Target, a DUF3892 domain-containing protein from Micrococcales: MGTKMSIEITHVRYGSTRKTEDEIVRYKWHSNETSESGENDKSSLVAWVEDDGKAYVGSGSGRSQVGVVKPSNAQAYLRTYADGQWNNNLLSLPTF

Starting nanobody, numbered sequentially along the chain: DVQLVESGGGLVQPGGSLRLSCAASGRTSSINTMGWFRQAPGKEREFIGAISWSGDMTYYALSEYGRFTISRDNSKNTLYLQMNSLRPEDTAVYYCAASTEASKFFRPRFDYWGQGTLVTVSS

Predicted structure:
């Protein structure tokens, strides 16, 4: 049985001049449990979150969880939520 | 099977830059991830970073973030390590490694290793 792991997303890269969640194309993260870090394209991180991967923006009790938004006519993308409501905490992160 | 050969090591002054290369040959179609490790005298082997062959995932050790950049040229089956702002504590044998495990979100196990290339940072 493997240890359940989670990540904190720390930086975003936009694929256009629009700074919206659906325009983020790459993410930088670090593990909350180990010293591992990495970068992932949108599609690979979406797949991981859909497969019950736990990702957050921020730390402690004030952090927002990352979920997958699935528009009917567009590529799935990531957005934060808290208390059952979507919010925009990915947009506050520095770029890389 | 899979063979890895590093090159580009040598003597460099503090503050300098160096680019290491690792050429893969043999059953290269089975490689899913390649990466770099180093081992300084008297220390344990240390992970530097890795990149998936598709490029969709990059893995880093936190301590090396910012000075070192990993890249690949899939058409030549070659992995690179660009090292900038070198310091004497970067002196080590640098090893290329490869994994044939299916890609996964966290760093895979590495099963194939090169023989290493020596980097010496000294005035």
């Amino acid at each position: 049985m493997g240890t359940k792991m989670s990540i904190e997303i720390t930086h975003v890269r936009y694929g256009s001049t629009r700074k919206t969640e659906d325009e983020i194309v790459r993410y930088k993260w670090h593990s909350n449990e180990t010293s591992e870090s990495g970068e992932n394209d949108k599609s690979s991180l979406v797949a991981w979150v859909e497969d019950d991967g736990k990702a957050y923006v921020g730390s402690g009790s004030g952090r927002s969880q990352v979920g997958v938004v699935k528009p009917s006519n567009a590529q799935a993308y990531l957005r934060t939520y808290a208390d059952g409501q979507w919010n925009n905490n990915l947009l506050s992160l520095p770029t890389f | 099977d899979v063979q890895l050969v590093e090159s580009g090591g040598g003597l460099v002054q503090p503050g300098g830059s160096l680019r290491l290369s690792c050429a893969a040959s043999g059953r290269t179609s089975s490689i899913n991830t390649m990466g770099w490790f180093r081992q300084a005298p008297g220390k344990e082997r240390e992970f530097i970073g890795a990149i998936s062959w598709s490029g969709d995932m990059t893995y880093y050790a936190l301590s090396e973030y910012g000075r070192f950049t990993i890249s690949r040229d899939n058409s030549k089956n070659t992995l690179y390590l660009q090292m900038n702002s070198l310091r004497p504590e970067d002196t080590a044998v640098y090893y290329c490694a490869a994994s044939t495990e299916a890609s996964k979100f966290f760093r895979p196990r590495f099963d194939y290793w090169g023989q290493g290339t020596l980097v010496t940072v000294s005035s």

All structures and binding outcomes here are predicted, not measured.

## Mutant 1: M57A/T58I/S103P

After M57A/T58I/S103P, the binder likely binds tighter. In CDR2, I58 gives up threonine's hydrogen bond to target R26 but keeps the backbone pairing and packing with E39, on a target strand. Binder D56 gains a backbone hydrogen bond to that arginine, while framework Y65 loses its hold on target K28.

Binder A57 still grazes target R26, E39 and N40, but no longer S44. CDR3 position 103 makes no lasting contact either way. A smaller residue at 57 may help CDR2 settle against the strand, though no change is isolated. All three carry forward.

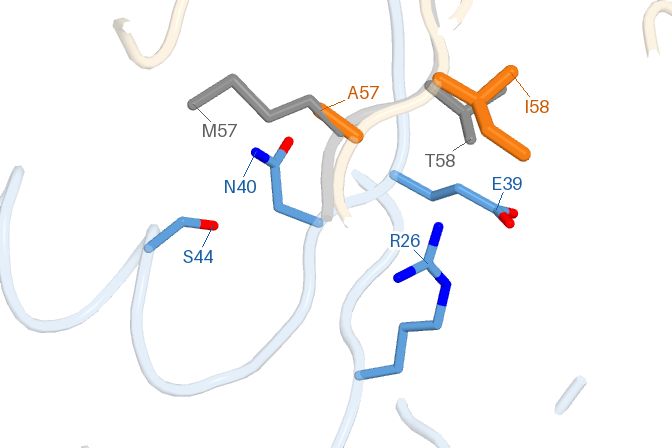
T58I and M57A near target R26, E39, N40 and S44, with old side chains gray, new ones orange and target residues blue. Dashes in these pictures mark polar contacts in a single prediction; the text follows the consensus of the predictions, so the two can differ.

## Mutant 2: I58L

Of the running best and the I58L mutant, the better predicted binder is the mutant. Leucine keeps isoleucine's backbone hydrogen bond and packing with target E39, and framework F47 now rests against target E36. Moving the side chain's branch point may adjust how the binder sits. L58 carries forward.

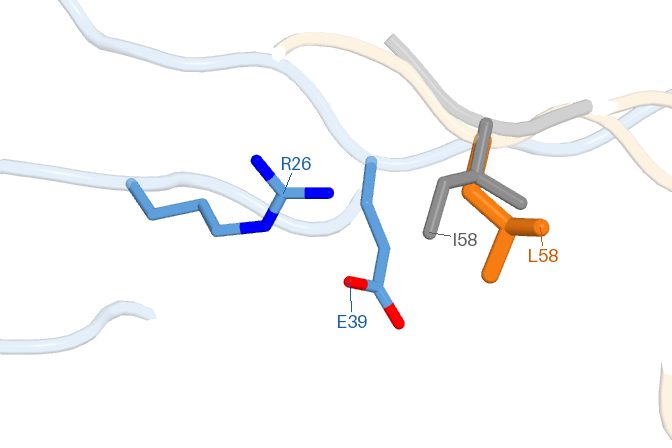
I58L beside target R26 and E39.

## Mutant 3: S52T/L58I

The S52T/L58I mutant is a keeper, predicted to bind far better. Binder position 58 holds target E39 as before, and CDR2 position 52 has no stable contact as either residue.

This sequence differs from mutant 1 only by S52T, so the credit goes to threonine. The contacts do not explain why, but its extra methyl group may steady CDR2 from within. Both changes are kept.

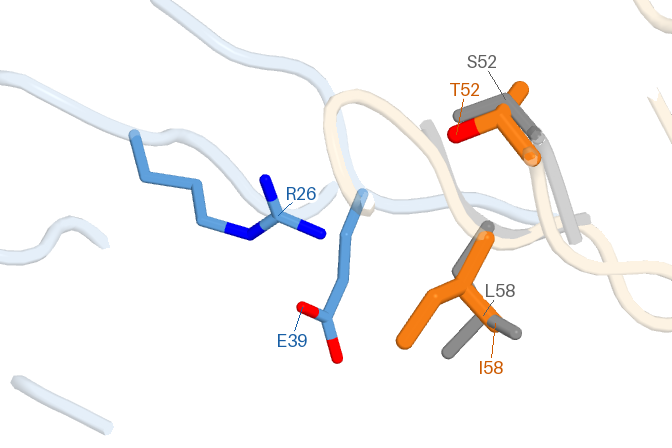
L58I and S52T, with target R26 and E39.

## Mutant 4: W53R/A102R

I'd call W53R/A102R a winner for predicted binding. Neither CDR2 position 53 nor CDR3 position 102 engages the target consistently, before or after. Added positive charge may suit a target site that carries E36, E39, D41 and D51, but no direct contact accounts for the gain. Both arginines join the running best.

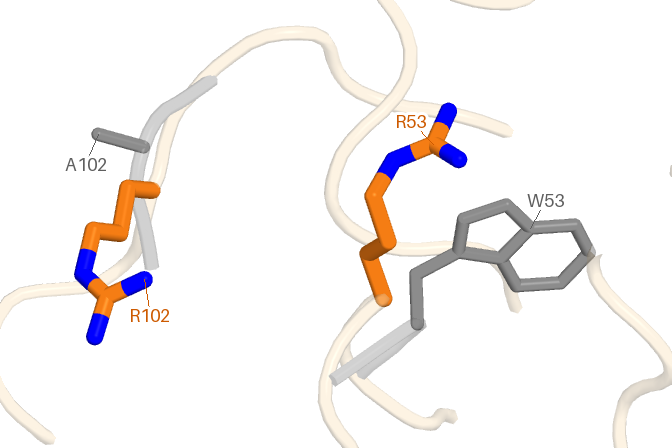
W53R and A102R, with no target residue near enough to draw.

## Mutant 5: F106S

The sequence containing F106S is predicted to bind far more loosely. In the running best, F106 of CDR3 lies against target M5, I7, W29 and W48, a hydrophobic patch. With serine, the binder cannot be placed reliably. A small polar side chain presumably leaves uncovered the surface that the ring buries, so F106 stays.

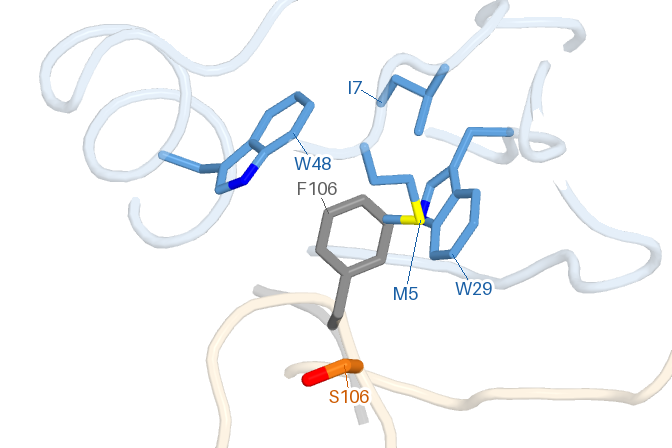
F106S among target M5, I7, W29 and W48.

## Mutant 6: Y59V/F105Y

Predicted affinity for Y59V/F105Y declines steeply from the running best. Binder F105 nestles among target I7, W29, N40, L45 and W48, with a backbone hydrogen bond to N40. Y105 loses all of this and only brushes target M1. In CDR2, V59 retains tyrosine's contact with target W29 and adds E36.

Elsewhere, binder F47 and Y60 lose packing, and D56 shifts onto target S44, close to the like charge of target D41. The new hydroxyl at 105 may fit poorly in a largely nonpolar site, though V59 could contribute. Neither change is kept.

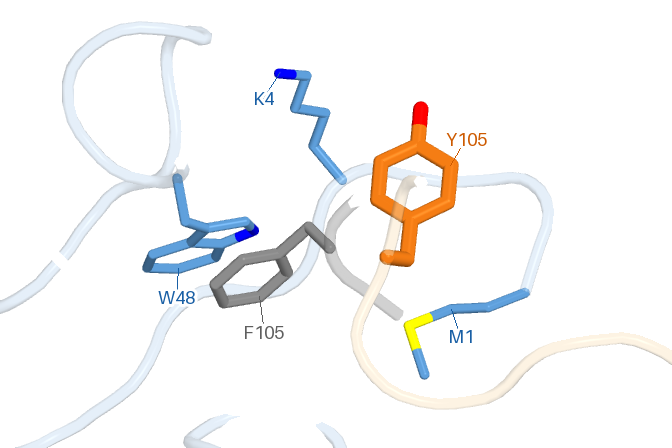
F105Y with target M1, K4 and W48, the old binder laid onto the new pose.

## Mutant 7: I58S/K104F/F105Y

After I58S/K104F/F105Y, the binder likely binds far more loosely. No dependable pose emerges. The changes affect binder I58, paired with target E39, K104, which skims S44 and D51 on the target helix, and F105 in the hydrophobic patch. Tyrosine at 105 is again a suspect, but is again not tested alone. The running best stands.

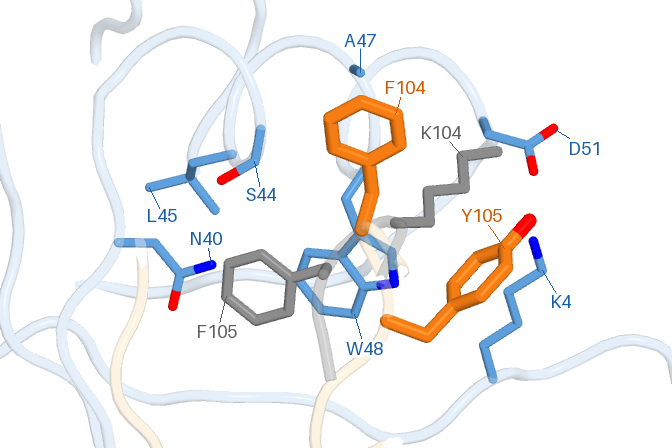
F105Y and K104F laid onto the earlier pose, near target K4, N40, S44, L45, A47, W48 and D51.

## Mutant 8: G55E/I58L/R107D

Between the running best and G55E/I58L/R107D, the prediction strongly favors the running best. There, CDR3 residue R107 forms a salt bridge with target E36, and the backbone of binder G55 hydrogen-bonds to target R26. The mutant has no trustworthy placement.

Aspartate at 107 would turn attraction into repulsion, and glutamate at 55 may strain a turn that suits glycine. I58L, helpful earlier, seems the least likely cause. All three are discarded.

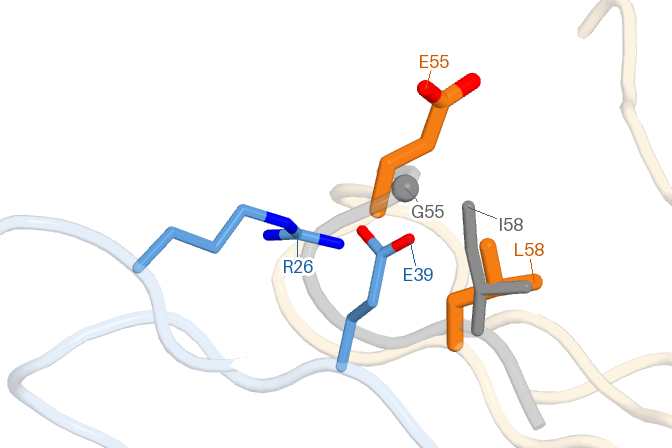
I58L and G55E near target R26 and E39.

## Mutant 9: A57F/I58L/P103S

The A57F/I58L/P103S mutant is one to drop, with far worse predicted binding. Its position on the target is uncertain. Binder A57 sits just within reach of target R26, E39 and N40, so a phenyl ring there could crowd the neighboring backbone pairing. Losing P103, which has no regular target contact, might also loosen CDR3. These effects cannot be separated from that of L58.

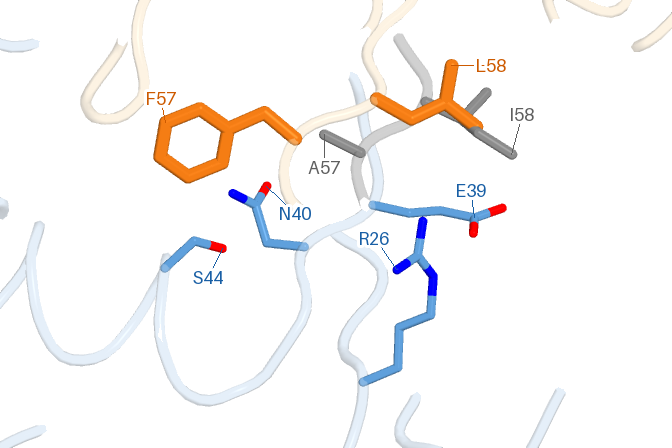
I58L and A57F beside target R26, E39, N40 and S44.

## Mutant 10: F105D

I'd call F105D a heavy loser for predicted binding. Phenylalanine's packing against target I7, W29, N40, L45 and W48 gives way to no convincing complex. Aspartate is shorter and charged, and burying it among these mostly nonpolar residues is probably costly. This single change shows that the modelled interface depends on position 105, and F105 is retained.

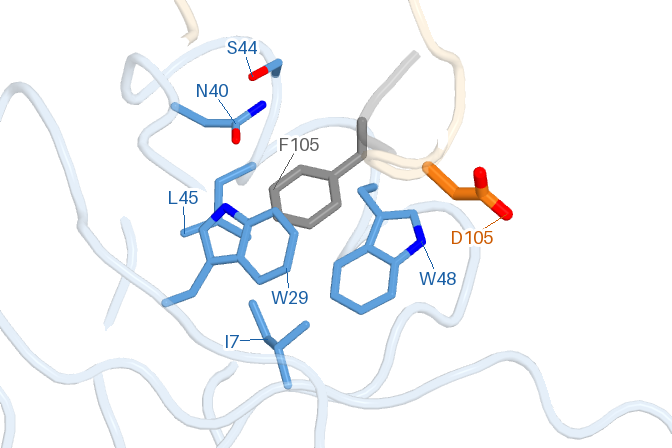
F105D laid onto the earlier pose, among target I7, W29, N40, S44, L45 and W48.

## Mutant 11: D56I/Y59V

The sequence containing D56I/Y59V is expected to bind much more loosely. Binder D56 makes backbone hydrogen bonds to target R26 and D41 and leans on D41, while binder Y59 lies against target W29. The mutant finds no settled pose. Two new beta-branched side chains may distort CDR2, and valine offers less surface than tyrosine. Both are rejected.

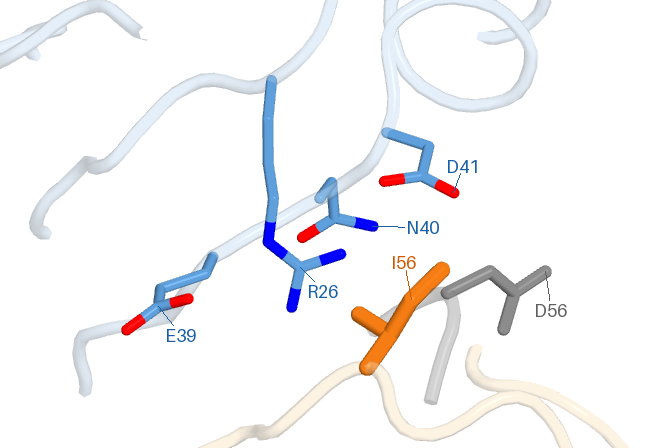
D56I laid onto the earlier pose, near target R26, E39, N40 and D41.

## Mutant 12: R102P/F105L

Predicted affinity for R102P/F105L declines from the running best. Binder L105 reaches the same target residues as phenylalanine, I7, W29, N40, L45 and W48, but loses the backbone hydrogen bond to N40. Binder position 102 remains without a steady partner.

Staying hydrophobic may explain why the loss is milder than with F105D. Proline also removes a charge and restricts the loop, so leucine need not bear all the blame. Neither carries forward.

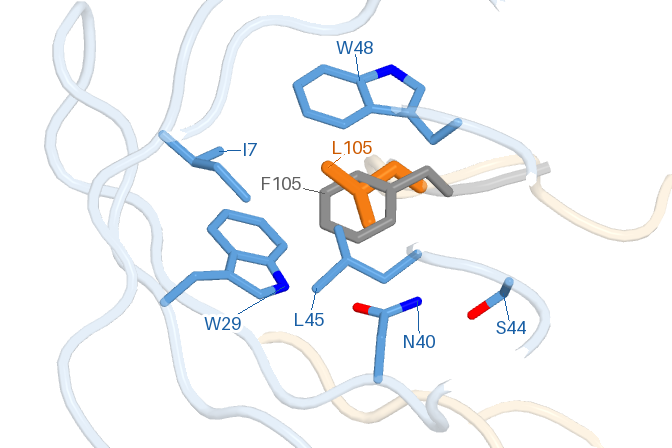
F105L among target I7, W29, N40, S44, L45 and W48.

## Mutant 13: D56P/Y59W/K104V

After D56P/Y59W/K104V, the binder likely binds much more weakly. Binder P56 preserves the contacts with target R26 and D41, and binder W59 still meets target W29. V104 in CDR3 loses a faint contact with target D51, and framework Y60 stops packing against target S37 and G38. The larger ring at 59 may displace its neighbor, but these modest differences hardly explain so large a loss. The mutant is dropped.

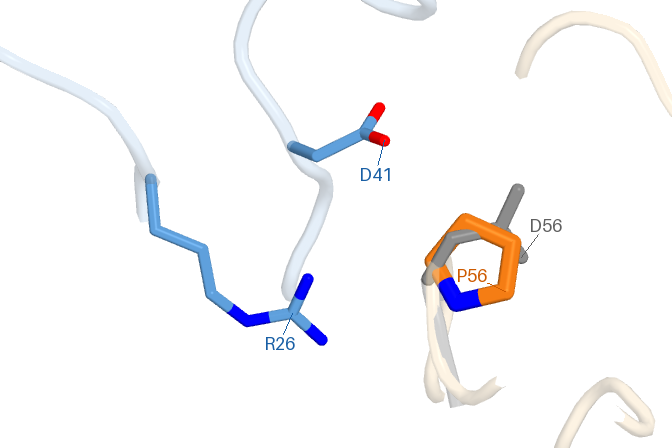
D56P beside target R26 and D41.

## Mutant 14: I58L/K104W

Of the running best and I58L/K104W, the better predicted binder is the running best, by far. Binder L58 adds packing against target E39, which I58 no longer makes in the running best. Binder W104 lies on target A47, W48 and D51, whereas lysine only skims S44 and D51.

The added contacts therefore do not explain the result. Lysine's charge may be useful near acidic D51, or leucine may suit the present CDR2 less well than the earlier one.

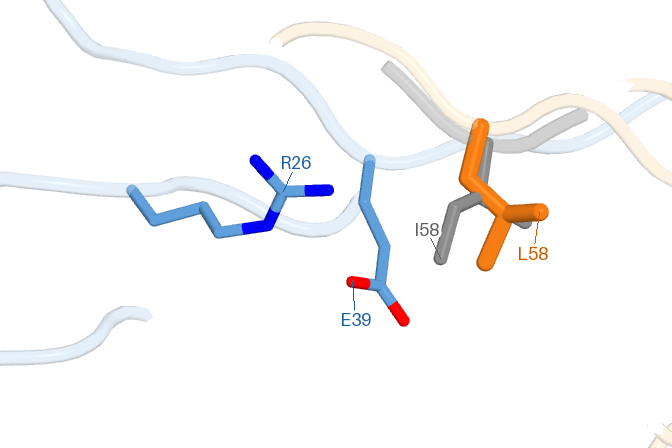
I58L next to target R26 and E39.

## Mutant 15: A57H

The A57H mutant is a discard, predicted to bind far worse. Alanine's light contacts with target R26, E39 and N40 give way to an unresolved binding mode. Binder position 57 lies between D56 and I58, which both pair with the target backbone, so a bulky ring plausibly pries the strands apart. Here that position alone is responsible.

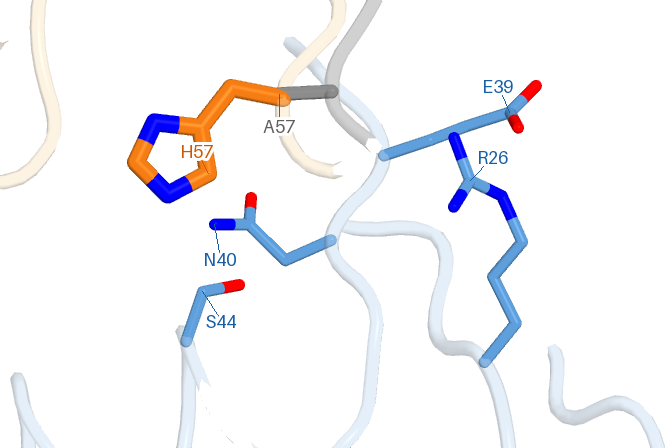
A57H near target R26, E39, N40 and S44.

## Mutant 16: Y59F/F106M

I'd call Y59F/F106M a loser for predicted binding, by a wide margin. Both original binder residues touch target W29, and F106 also covers target M5, I7 and W48. Although the changes look conservative, no reliable complex results. Flexible methionine may be a poor substitute for a flat ring, or the hydroxyl of Y59 may matter. Both original residues stay.

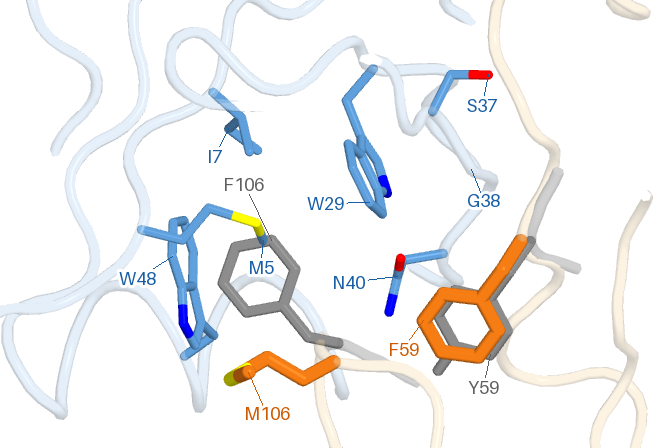
F106M and Y59F with target M5, I7, W29, S37, G38, N40 and W48.

## Mutant 17: A57K/K104L

The sequence containing A57K/K104L is predicted to bind far less tightly. Binder A57 and K104 touch the target only lightly, yet replacing them leaves the pose in doubt. Lysine at 57 might seem to complement target E39, but it would also be near target R26 and is probably too long for the space. Losing K104 may add to the cost. The running best is unchanged.

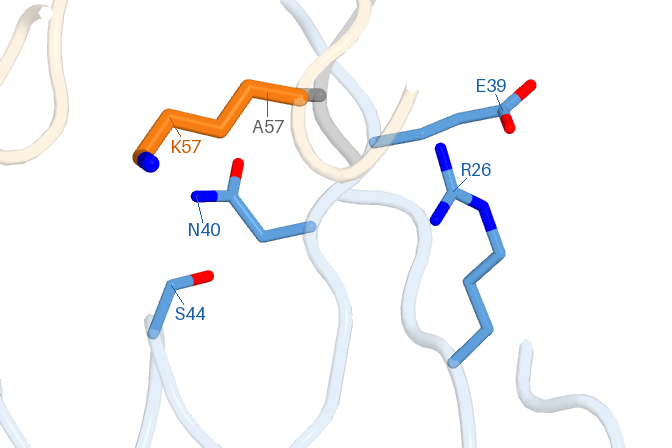
A57K beside target R26, E39, N40 and S44.

## Mutant 18: A57Y/I58N/F106R

Computed affinity for A57Y/I58N/F106R falls far below the running best. No credible bound arrangement appears. The binder gains bulk at 57, a polar side chain at 58 beside target E39, and a charge where F106 covers the hydrophobic patch. Judging from A57H and F106S, either the first or the last change could suffice. None is kept.

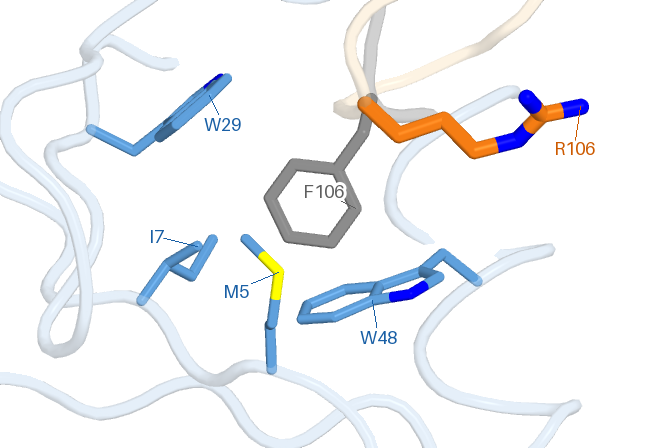
F106R laid onto the earlier pose, among target M5, I7, W29 and W48.

## Mutant 19: S30I/T52S/F105L

After S30I/T52S/F105L, the binder likely binds far more loosely. Binder L105 keeps target I7, W29, N40 and W48, but loses L45 and the backbone hydrogen bond to N40. Binder D56 also comes close to the like-charged target D41.

CDR1 position 30 and CDR2 position 52 make no persistent contact in either form. Undoing the helpful S52T may be why this loss exceeds that of mutant 12, though S30I is untested alone. The changes are rejected.

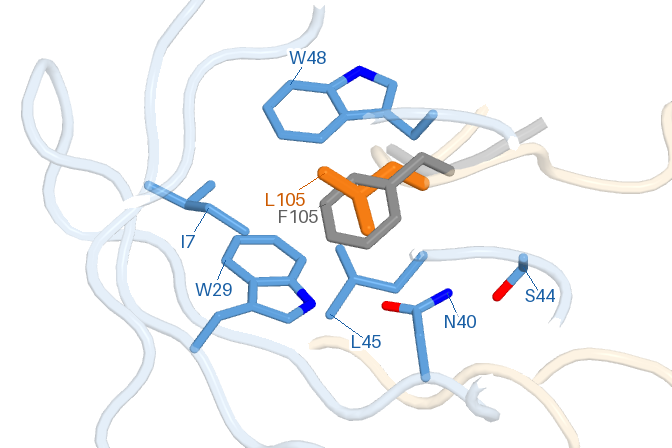
F105L with target I7, W29, N40, S44, L45 and W48.

## What the target wants

The overall best is mutant 4, which carries S52T/W53R/M57A/T58I/A102R/S103P relative to the start. It is predicted to bind far better than the starting nanobody, and its interface is modelled with confidence.

Its sequence: DVQLVESGGGLVQPGGSLRLSCAASGRTSSINTMGWFRQAPGKEREFIGAITRSGDAIYYALSEYGRFTISRDNSKNTLYLQMNSLRPEDTAVYYCAASTERPKFFRPRFDYWGQGTLVTVSS

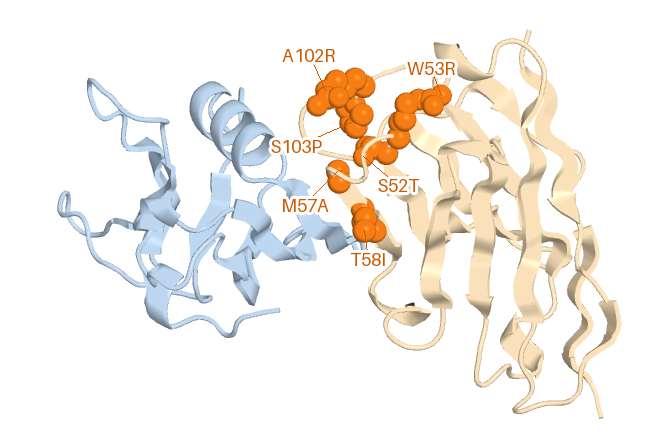
The whole final complex, with the target pale blue, the binder pale orange and side chains that differ from the start as orange spheres.

The predictions favor phenylalanine at both binder positions 105 and 106, covering the target's hydrophobic patch of M5, I7, W29, L45 and W48. Aspartate at 105 or serine at 106 is enough to lose the pose. Leucine or tyrosine at 105 and methionine or arginine at 106 also appear only in poorer mutants, though always with other changes.

They also favor backbone pairing along the target from S35 to D41, through binder D56, I58, Y60 and L62. Within that stretch, position 57 is best kept small, and aromatic or long side chains should be avoided. Isoleucine and leucine can both maintain the pairing at 58, but only isoleucine is supported alongside T52.

Around this core, the favored design keeps binder G55 at target R26, binder Y59 on target W29, binder Y65 at target K28, and binder F47 and the positive R107 against target E36. Lysine is the safest choice at binder position 104, since every mutant with a hydrophobic replacement fares far worse, although none tests it alone.

Predicted gains also come from binder residues without steady target contact: T52, and R53 with R102 as a pair. The predictions thus favor preserving the aromatic pair and the backbone pairing while tuning the residues around them, and they give no reason to add bulk merely to touch more of the target.